Designing a minibinder against an LpdD-like chaperone-like domain-containing protein

Target sequence: MQSIETIVSDSKRGYTLQGTVITLDNDDVVVVLGGGRDHIGAIGLAVPRPSLLDQNSISATTSVLTMPGHKDDEPAKYVSEKLAAATERNIAVITGIHYDNLAFTDLEILQKLWISLTEKIIVFINQK

Starting binder: DDDISPDIFNKFNIGSIIALLSVYLDEGNQTLKDLEQIRSYIKKLMEKNKDNEEIYDELESLLDEVEEMIEEKEEEEQ

Predicted complex (target, then binder):
């Protein structure tokens, strides 16, 4: 079992997103995503498969478990799907993201960080 | 070689916005004006994604939540 930690940050507002990537001996991957005040909000499990609509492309089948009172199920779902399709590995994602005083105008900034972190994780996984 | 399904790309891009809106709304400190702006934004996203049933349904669910929050704020101001 090997692990690597990666962080993306925004200089304008100072937001950070953190990902810990754990590679298991059978090439399965576990990712822990945090931002702001870390917690367990949701867990996503994605398994890659050929797309049903276009067999030349790769999709994923995903299951999500959500903690009561948390709305992290959609981050866990979409990141696990993207990672599984991009790396062709079984992916489990644990998410817990919470920012105090988040402004609506900051959502585009956070989306860019989210995309950047996911792309960095894909690169790490595919280099093995 | 890494041909990700276009549906996965669309879901990830719009899904990240839905997820972040959900995190933002969970703070519960929005004004009525903030919620009205968010409602308008969600309706624009729904129009752009009318051909993607899964994304549209998730946006519609989020819109329903925002409409309920707006109703609550309007009752408080009476």
């Amino acid at each position: 079992m090997q692990s690597i930690e990666t962080i993306v940050s925004d200089s304008k507002r100072g937001y950070t997103l953190q990902g810990t990537v754990i590679t298991l001996d059978n090439d399965d991957v576990v990712v822990v995503l945090g931002g702001g005040r870390d917690h367990i909000g949701a867990i996503g499990l994605a398994v890659p498969r050929p797309s049903l609509l276009d067999q030349n492309s790769i999709s994923a089948t995903t299951s999500v478990l959500t903690m009561p009172g948390h709305k992290d199920d959609e981050p866990a779902k979409y990141v696990s799907e993207k990672l599984a399709a991009a790396t062709e590995r079984n992916i489990a994602v644990i998410t817990g993201i919470h920012y105090d005083n988040l402004a609506f105008t900051d959502l585009e900034i956070l989306q860019k960080l989210w995309i950047s972190l996911t792309e960095k994780i894909i690169v790490f996984i595919n280099q093995k | 070689d890494d041909d990700i399904s276009p549906d996965i790309f669309n879901k990830f891009n719009i899904g990240s916005i839905i997820a972040l809106l959900s995190v933002y709304l969970d703070e519960g400190n929005q004004t009525l004006k903030d919620l009205e702006q968010i409602r308008s934004y969600i309706k624009k996203l729904m129009e752009k994604n009318k051909d993607n049933e899964e994304i549209y349904d998730e946006l519609e669910s989020l819109l329903d939540e925002v409409e309920e929050m707006i109703e609550e704020k309007e009752e408080e101001e009476q």

Every structure and outcome here reflects how a prediction model sees the interface, and none comes from a lab measurement.

Step 1. Modelling K11G + A19M suggests better binding to the target. Gly11 in the binder's opening loop gives up lysine's salt bridge to target Glu81 and its packing on Tyr78. On helix 1, Ala19 touched target Glu74 and Pro75, while the longer Met19 reaches Pro75, Tyr78 and Trp114, plausibly filling a hydrophobic gap. The pose also shifts, bringing binder Ile4, Ile8 and Phe9 onto target Phe104. The pair becomes the running best.

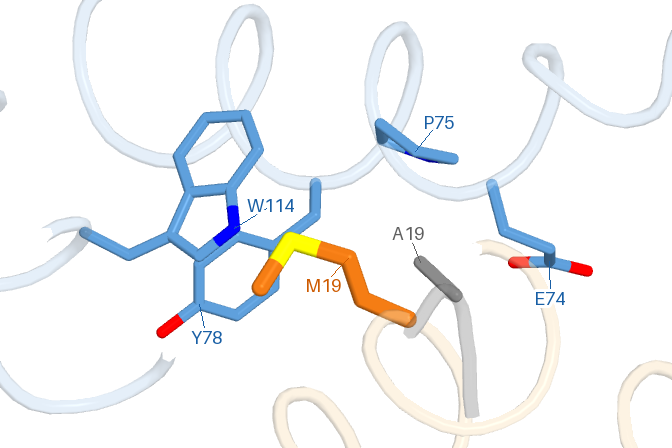
A19M beside target Glu74, Pro75, Tyr78 and Trp114, with the old side chain gray, the new one orange and target residues blue. These views use one predicted model apiece and draw its polar contacts as dashes; only those that persist from model to model count as bonds in the text.

Step 2. Following L25R + E58A, the predicted complex is far less stable. Leu25 on helix 1 lay against target Lys71, where arginine may be repelled, and Glu58 on helix 3 made a salt bridge to target Lys77 that alanine cannot. The variant has no reliable pose to separate these explanations, and it is dropped.

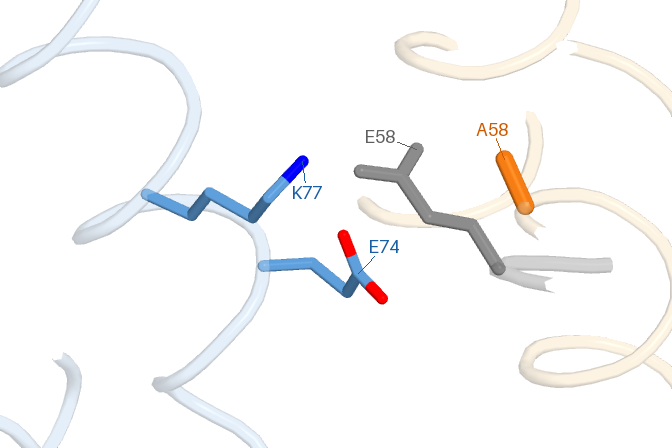
E58A near target Glu74 and Lys77, overlaid on the earlier pose.

Step 3. The modelled interface for M19K + L20I is far worse than that of the running best. Met19 sat against target Pro75, Tyr78 and Trp114, and its helix neighbor Leu20 against Leu107, Leu110 and Gln111. No convincing placement emerges. Burying lysine's charge is a likely cost, though isoleucine's different branching could also matter. Neither mutation stays.

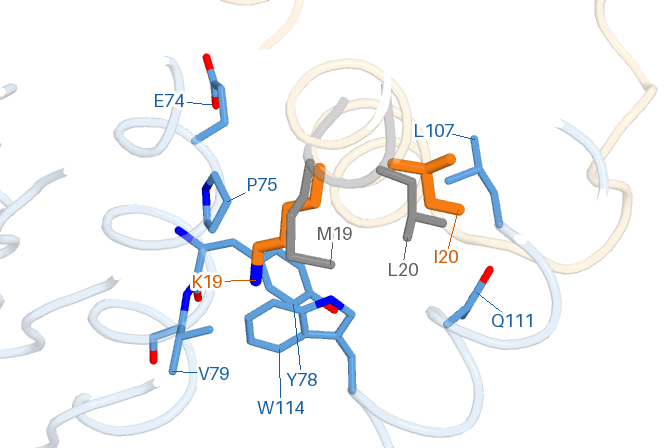
M19K + L20I overlaid on the earlier pose, near target Pro75, Tyr78, Leu107, Gln111 and Trp114.

Step 4. Here is the call for P6F + S16I: predicted binding is up. On helix 1, Ser16's hydrogen bond to target Tyr78 gives way to Ile16 packing on Gln111 and Trp114, which may extend the nonpolar face. Loop position 6 only grazes the target, at Phe104 before and Gln111 after. The pose moves again: binder Phe12 settles on target Tyr78, Val79 and Lys82, while Ile8 and Phe9 leave Phe104. Both mutations carry forward.

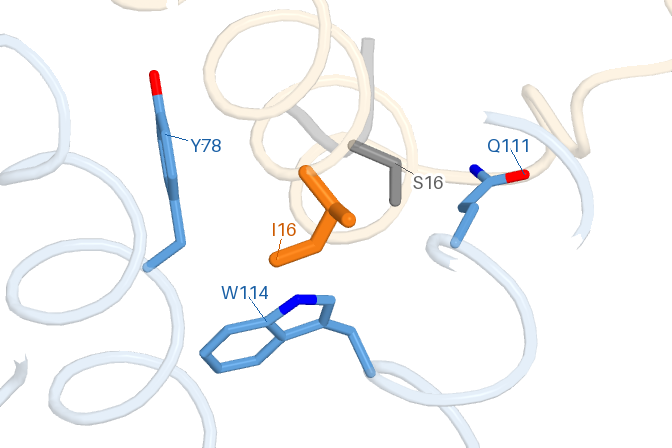
S16I beside target Tyr78, Gln111 and Trp114.

Step 5. Modelling M19F + L21R suggests much poorer binding. Met19 contacted target Glu74, Pro75 and Trp114, and Leu21, also on helix 1, covered Phe104 and Leu107. A rigid ring may not fit the first site, and a charge seems ill suited to the greasy second. With the pose unresolved, both remain guesses, and the pair is discarded.

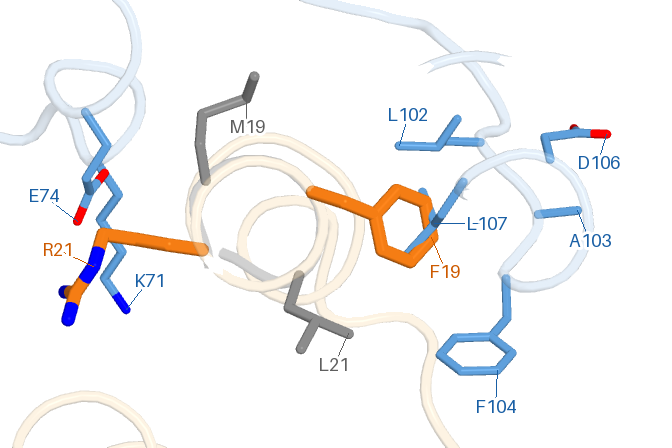
M19F + L21R overlaid on the earlier pose, near target Glu74, Phe104 and Leu107.

Step 6. Following D7R + Y24D, the complex is expected to be far less stable, and no dependable pose is found. Loop residue Asp7 only brushed target Gln111, but Tyr24 on helix 1 spread across Leu102, Ala103, Phe104 and Leu107. A short, charged aspartate on that hydrophobic patch looks the likelier problem. The running best stands.

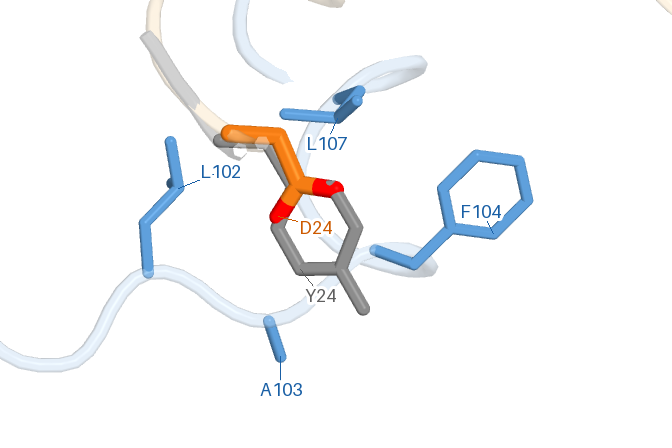
Y24D overlaid on the earlier pose, beside target Leu102, Ala103, Phe104 and Leu107.

Step 7. The modelled interface for F12W + E27A is far better than that of the running best. Phe12 lay among target Tyr78, Val79, Lys82, Ile115 and Thr118, whereas Trp12 rests on Glu108 and Gln111. On helix 1, Ala27 still touches target Leu102, losing glutamate's hydrogen bond to its backbone and the contact with Asn101. As the pose shifts, binder Phe6, Ile8 and Phe9 gather on target Phe104. That hydrophobic cluster may explain the gain, though neither mutation can be credited alone. Both are kept.

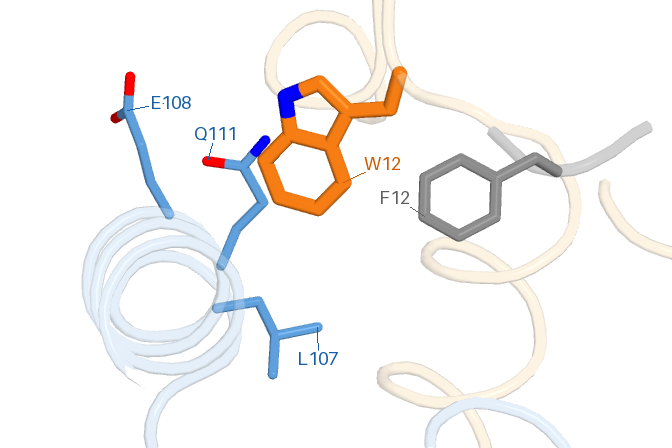
F12W near target Leu107, Glu108 and Gln111, with the old binder overlaid on the new pose.

Step 8. The call for G15K + A27D: predicted binding is sharply down. Gly15 on helix 1 just skimmed target Tyr78, so lysine may crowd it. Ala27 rested on target Leu102, an unpromising neighbor for a charge. The model cannot settle on a pose, and neither mutation is kept.

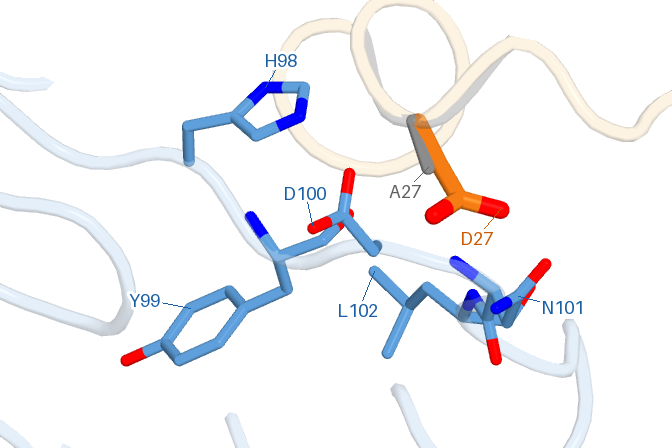
A27D overlaid on the earlier pose, beside target Asp100, Asn101 and Leu102.

Step 9. Modelling W12F + Y24L suggests much poorer binding, with no trustworthy pose. Both side chains shrink: Trp12 covered target Glu108 and Gln111, and Tyr24 the patch from Leu102 to Leu107. Phe12 served in earlier designs, so suspicion leans toward Leu24, which is hydrophobic but lacks a broad ring. The pair is dropped.

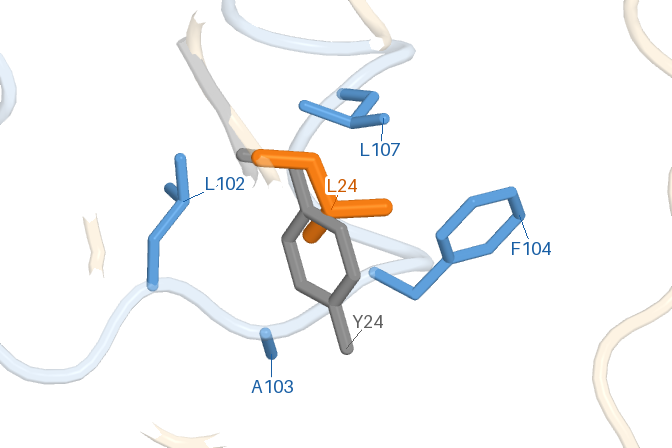
Y24L overlaid on the earlier pose, beside target Leu102, Ala103, Phe104 and Leu107.

Step 10. Following D26G + A27D, the predicted complex is far less stable. Asp26 on helix 1 packed on target Lys71 and hydrogen-bonded to His98, while glycine hardly reaches either. Asp27 bonds to the backbone of target Asn101 but sits near the like-charged Asp100, and binder Asn29 loses its hold on Asn101 and Leu102. Asp27 has now appeared in two losing pairs, perhaps because it holds its charge closer to the helix than the original glutamate did. The running best stays.

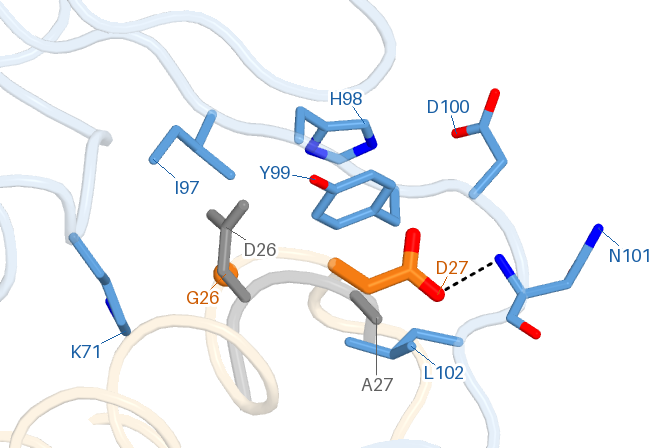
D26G + A27D beside target Lys71, His98, Asp100, Asn101 and Leu102.

Step 11. The modelled interface for L20D + Y24F is far worse than that of the running best. Asp20 keeps leucine's contacts with target Leu110 and Gln111, adds Leu107, and hydrogen-bonds to Gln111 and Trp114, but this probably does not repay burying a charge. Phe24 retains tyrosine's contacts except target Phe104, which binder Ile4, Phe6 and Ile8 also leave as the pose shifts. Both mutations are discarded.

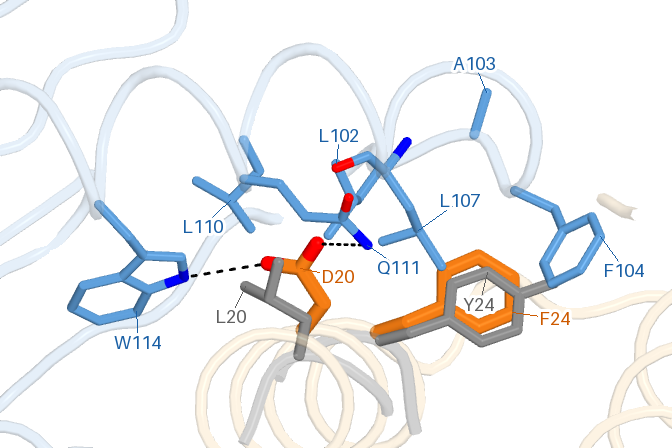
L20D + Y24F among target Leu102, Phe104, Leu107, Leu110, Gln111 and Trp114.

Step 12. The call for I16S + E58R: predicted binding is about flat. Ile16 packed on target Tyr78, Gln111 and Ile115, while serine only brushes Tyr78. Arg58 swaps the salt bridge from target Lys77 to Glu74, so either charge meets one partner and one repelling neighbor. Both changes may be minor, or they may cancel. The running best is unchanged.

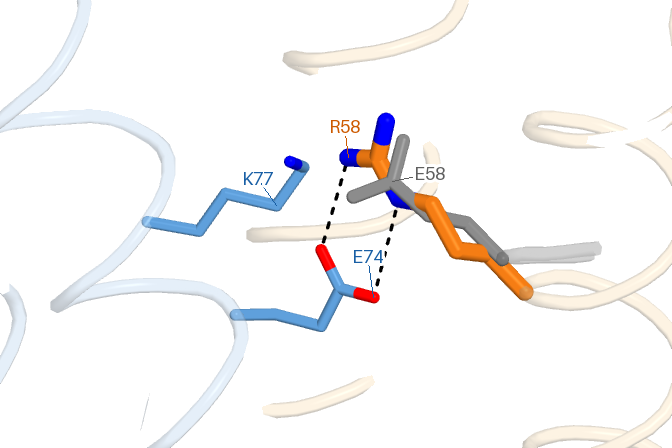
E58R beside target Glu74 and Lys77.

Step 13. Modelling Y24H + N29H suggests much poorer binding. Histidine is smaller and more polar than Tyr24, and probably a weaker cover for target Leu102, Phe104 and Leu107. In the loop after helix 1, it may also fail to reproduce Asn29's hydrogen bond to the target Leu102 backbone. The pose is too uncertain to tell, and the pair is dropped.

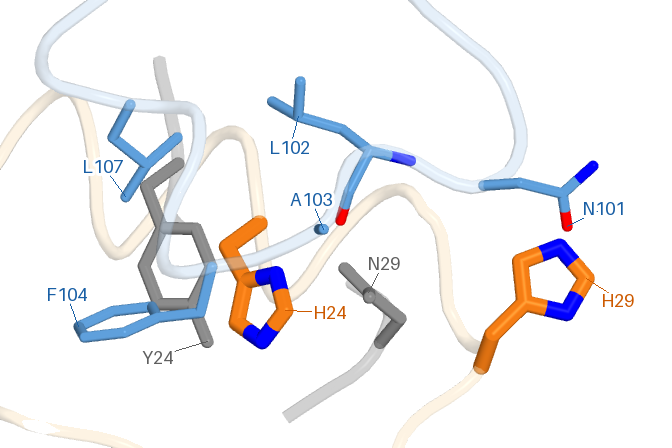
Y24H + N29H overlaid on the earlier pose, near target Asn101, Leu102, Phe104 and Leu107.

Step 14. Following I16M + L20Y, the complex is expected to be far less stable. Met16 keeps target Tyr78 and Gln111 but loses Ile115. Tyr20 adds Leu107 and Trp114 to leucine's contacts and hydrogen-bonds to the Leu110 backbone. These richer contacts do not explain the decline, though the ring may be too bulky here. Neither mutation stays.

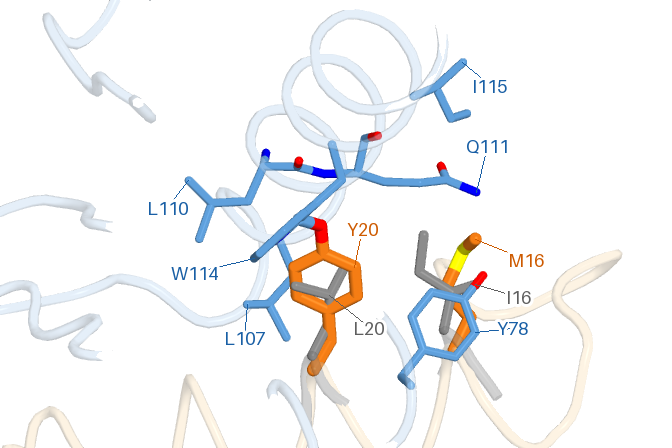
I16M + L20Y among target Tyr78, Leu107, Leu110, Gln111, Trp114 and Ile115.

Step 15. The modelled interface for I16M + M19V is about equal to that of the running best. Met16 trades target Ile115 for Trp114, and Val19 loses Glu74 but keeps Pro75, Tyr78 and Trp114. A smaller aliphatic residue therefore seems adequate at 19, and the tolerance of Met16 points to Tyr20 as the trouble in step 14. The running best holds.

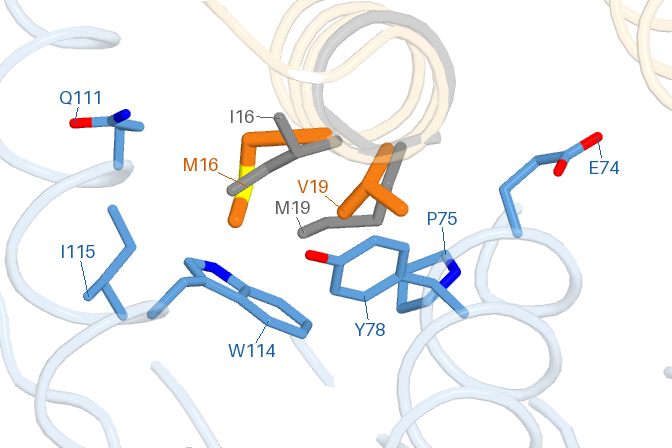
I16M + M19V among target Pro75, Tyr78, Gln111, Trp114 and Ile115.

Step 16. The call for W12Y + N29Q: predicted binding is down. Tyr12 keeps target Gln111 but loses tryptophan's contact with Glu108. Gln29 only grazes target Asn101 and lacks asparagine's hydrogen bond to the Leu102 backbone, perhaps because it is too long. Either loss could matter, and the pair is dropped.

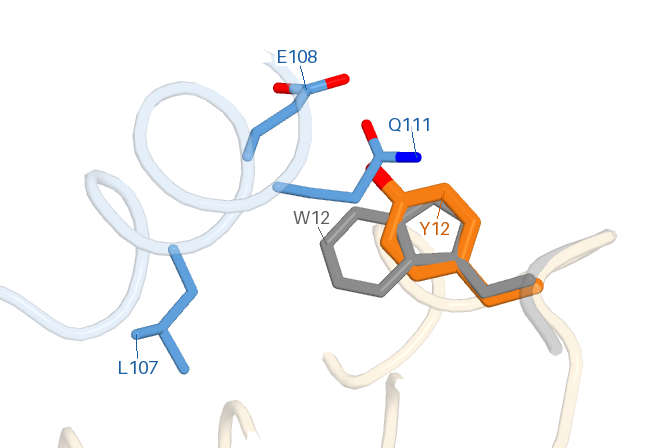
W12Y near target Leu107, Glu108 and Gln111.

The overall best is the design from step 7, carrying P6F + K11G + F12W + S16I + A19M + E27A. It is predicted to bind far better than the start, with a confidently modelled interface.

Final binder: DDDISFDIFNGWNIGIIIMLLSVYLDAGNQTLKDLEQIRSYIKKLMEKNKDNEEIYDELESLLDEVEEMIEEKEEEEQ

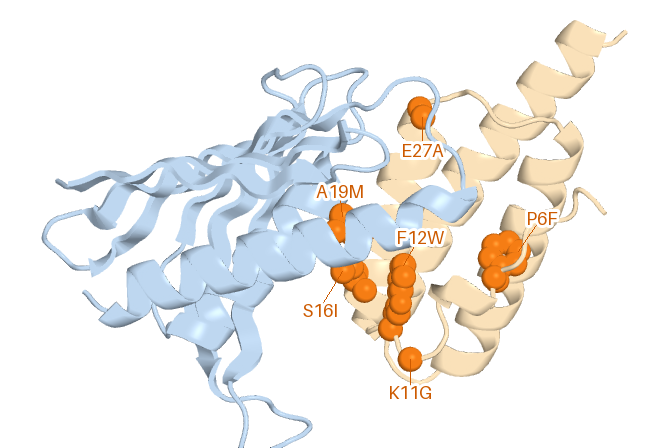
The final complex, with the target pale blue, the binder pale orange and side chains that differ from the start as orange spheres.

What does this target want? Every mutation came paired, so single-position preferences are inferences, but the predictions favor hydrophobic cover for target Phe104 and Leu107. Binder Ile4, Phe6, Ile8 and Phe9 supply it from the loop, and Tyr24 from helix 1. Every pair that replaced Tyr24 fared far worse.

Along the same binder helix, the predictions favor an uncharged aliphatic residue at 19, methionine or valine, against target Pro75, Tyr78 and Trp114, and leucine at 20 against Leu110 and Gln111. Position 16 looks more forgiving. At the edges, they favor binder Trp12 on target Glu108 and Gln111, a small Ala27 on Leu102, and Asp26 and Asn29 for hydrogen bonds to His98 and the Leu102 backbone. On helix 3, binder Glu54 and Glu58 pair with target Lys77 and Glu65 with Lys71, though position 58 appears to accept either charge.

The predictions disfavor charges at binder positions 19, 20, 21 and 24, aromatic rings at 19 or 20, and aspartate at 27 beside target Asp100.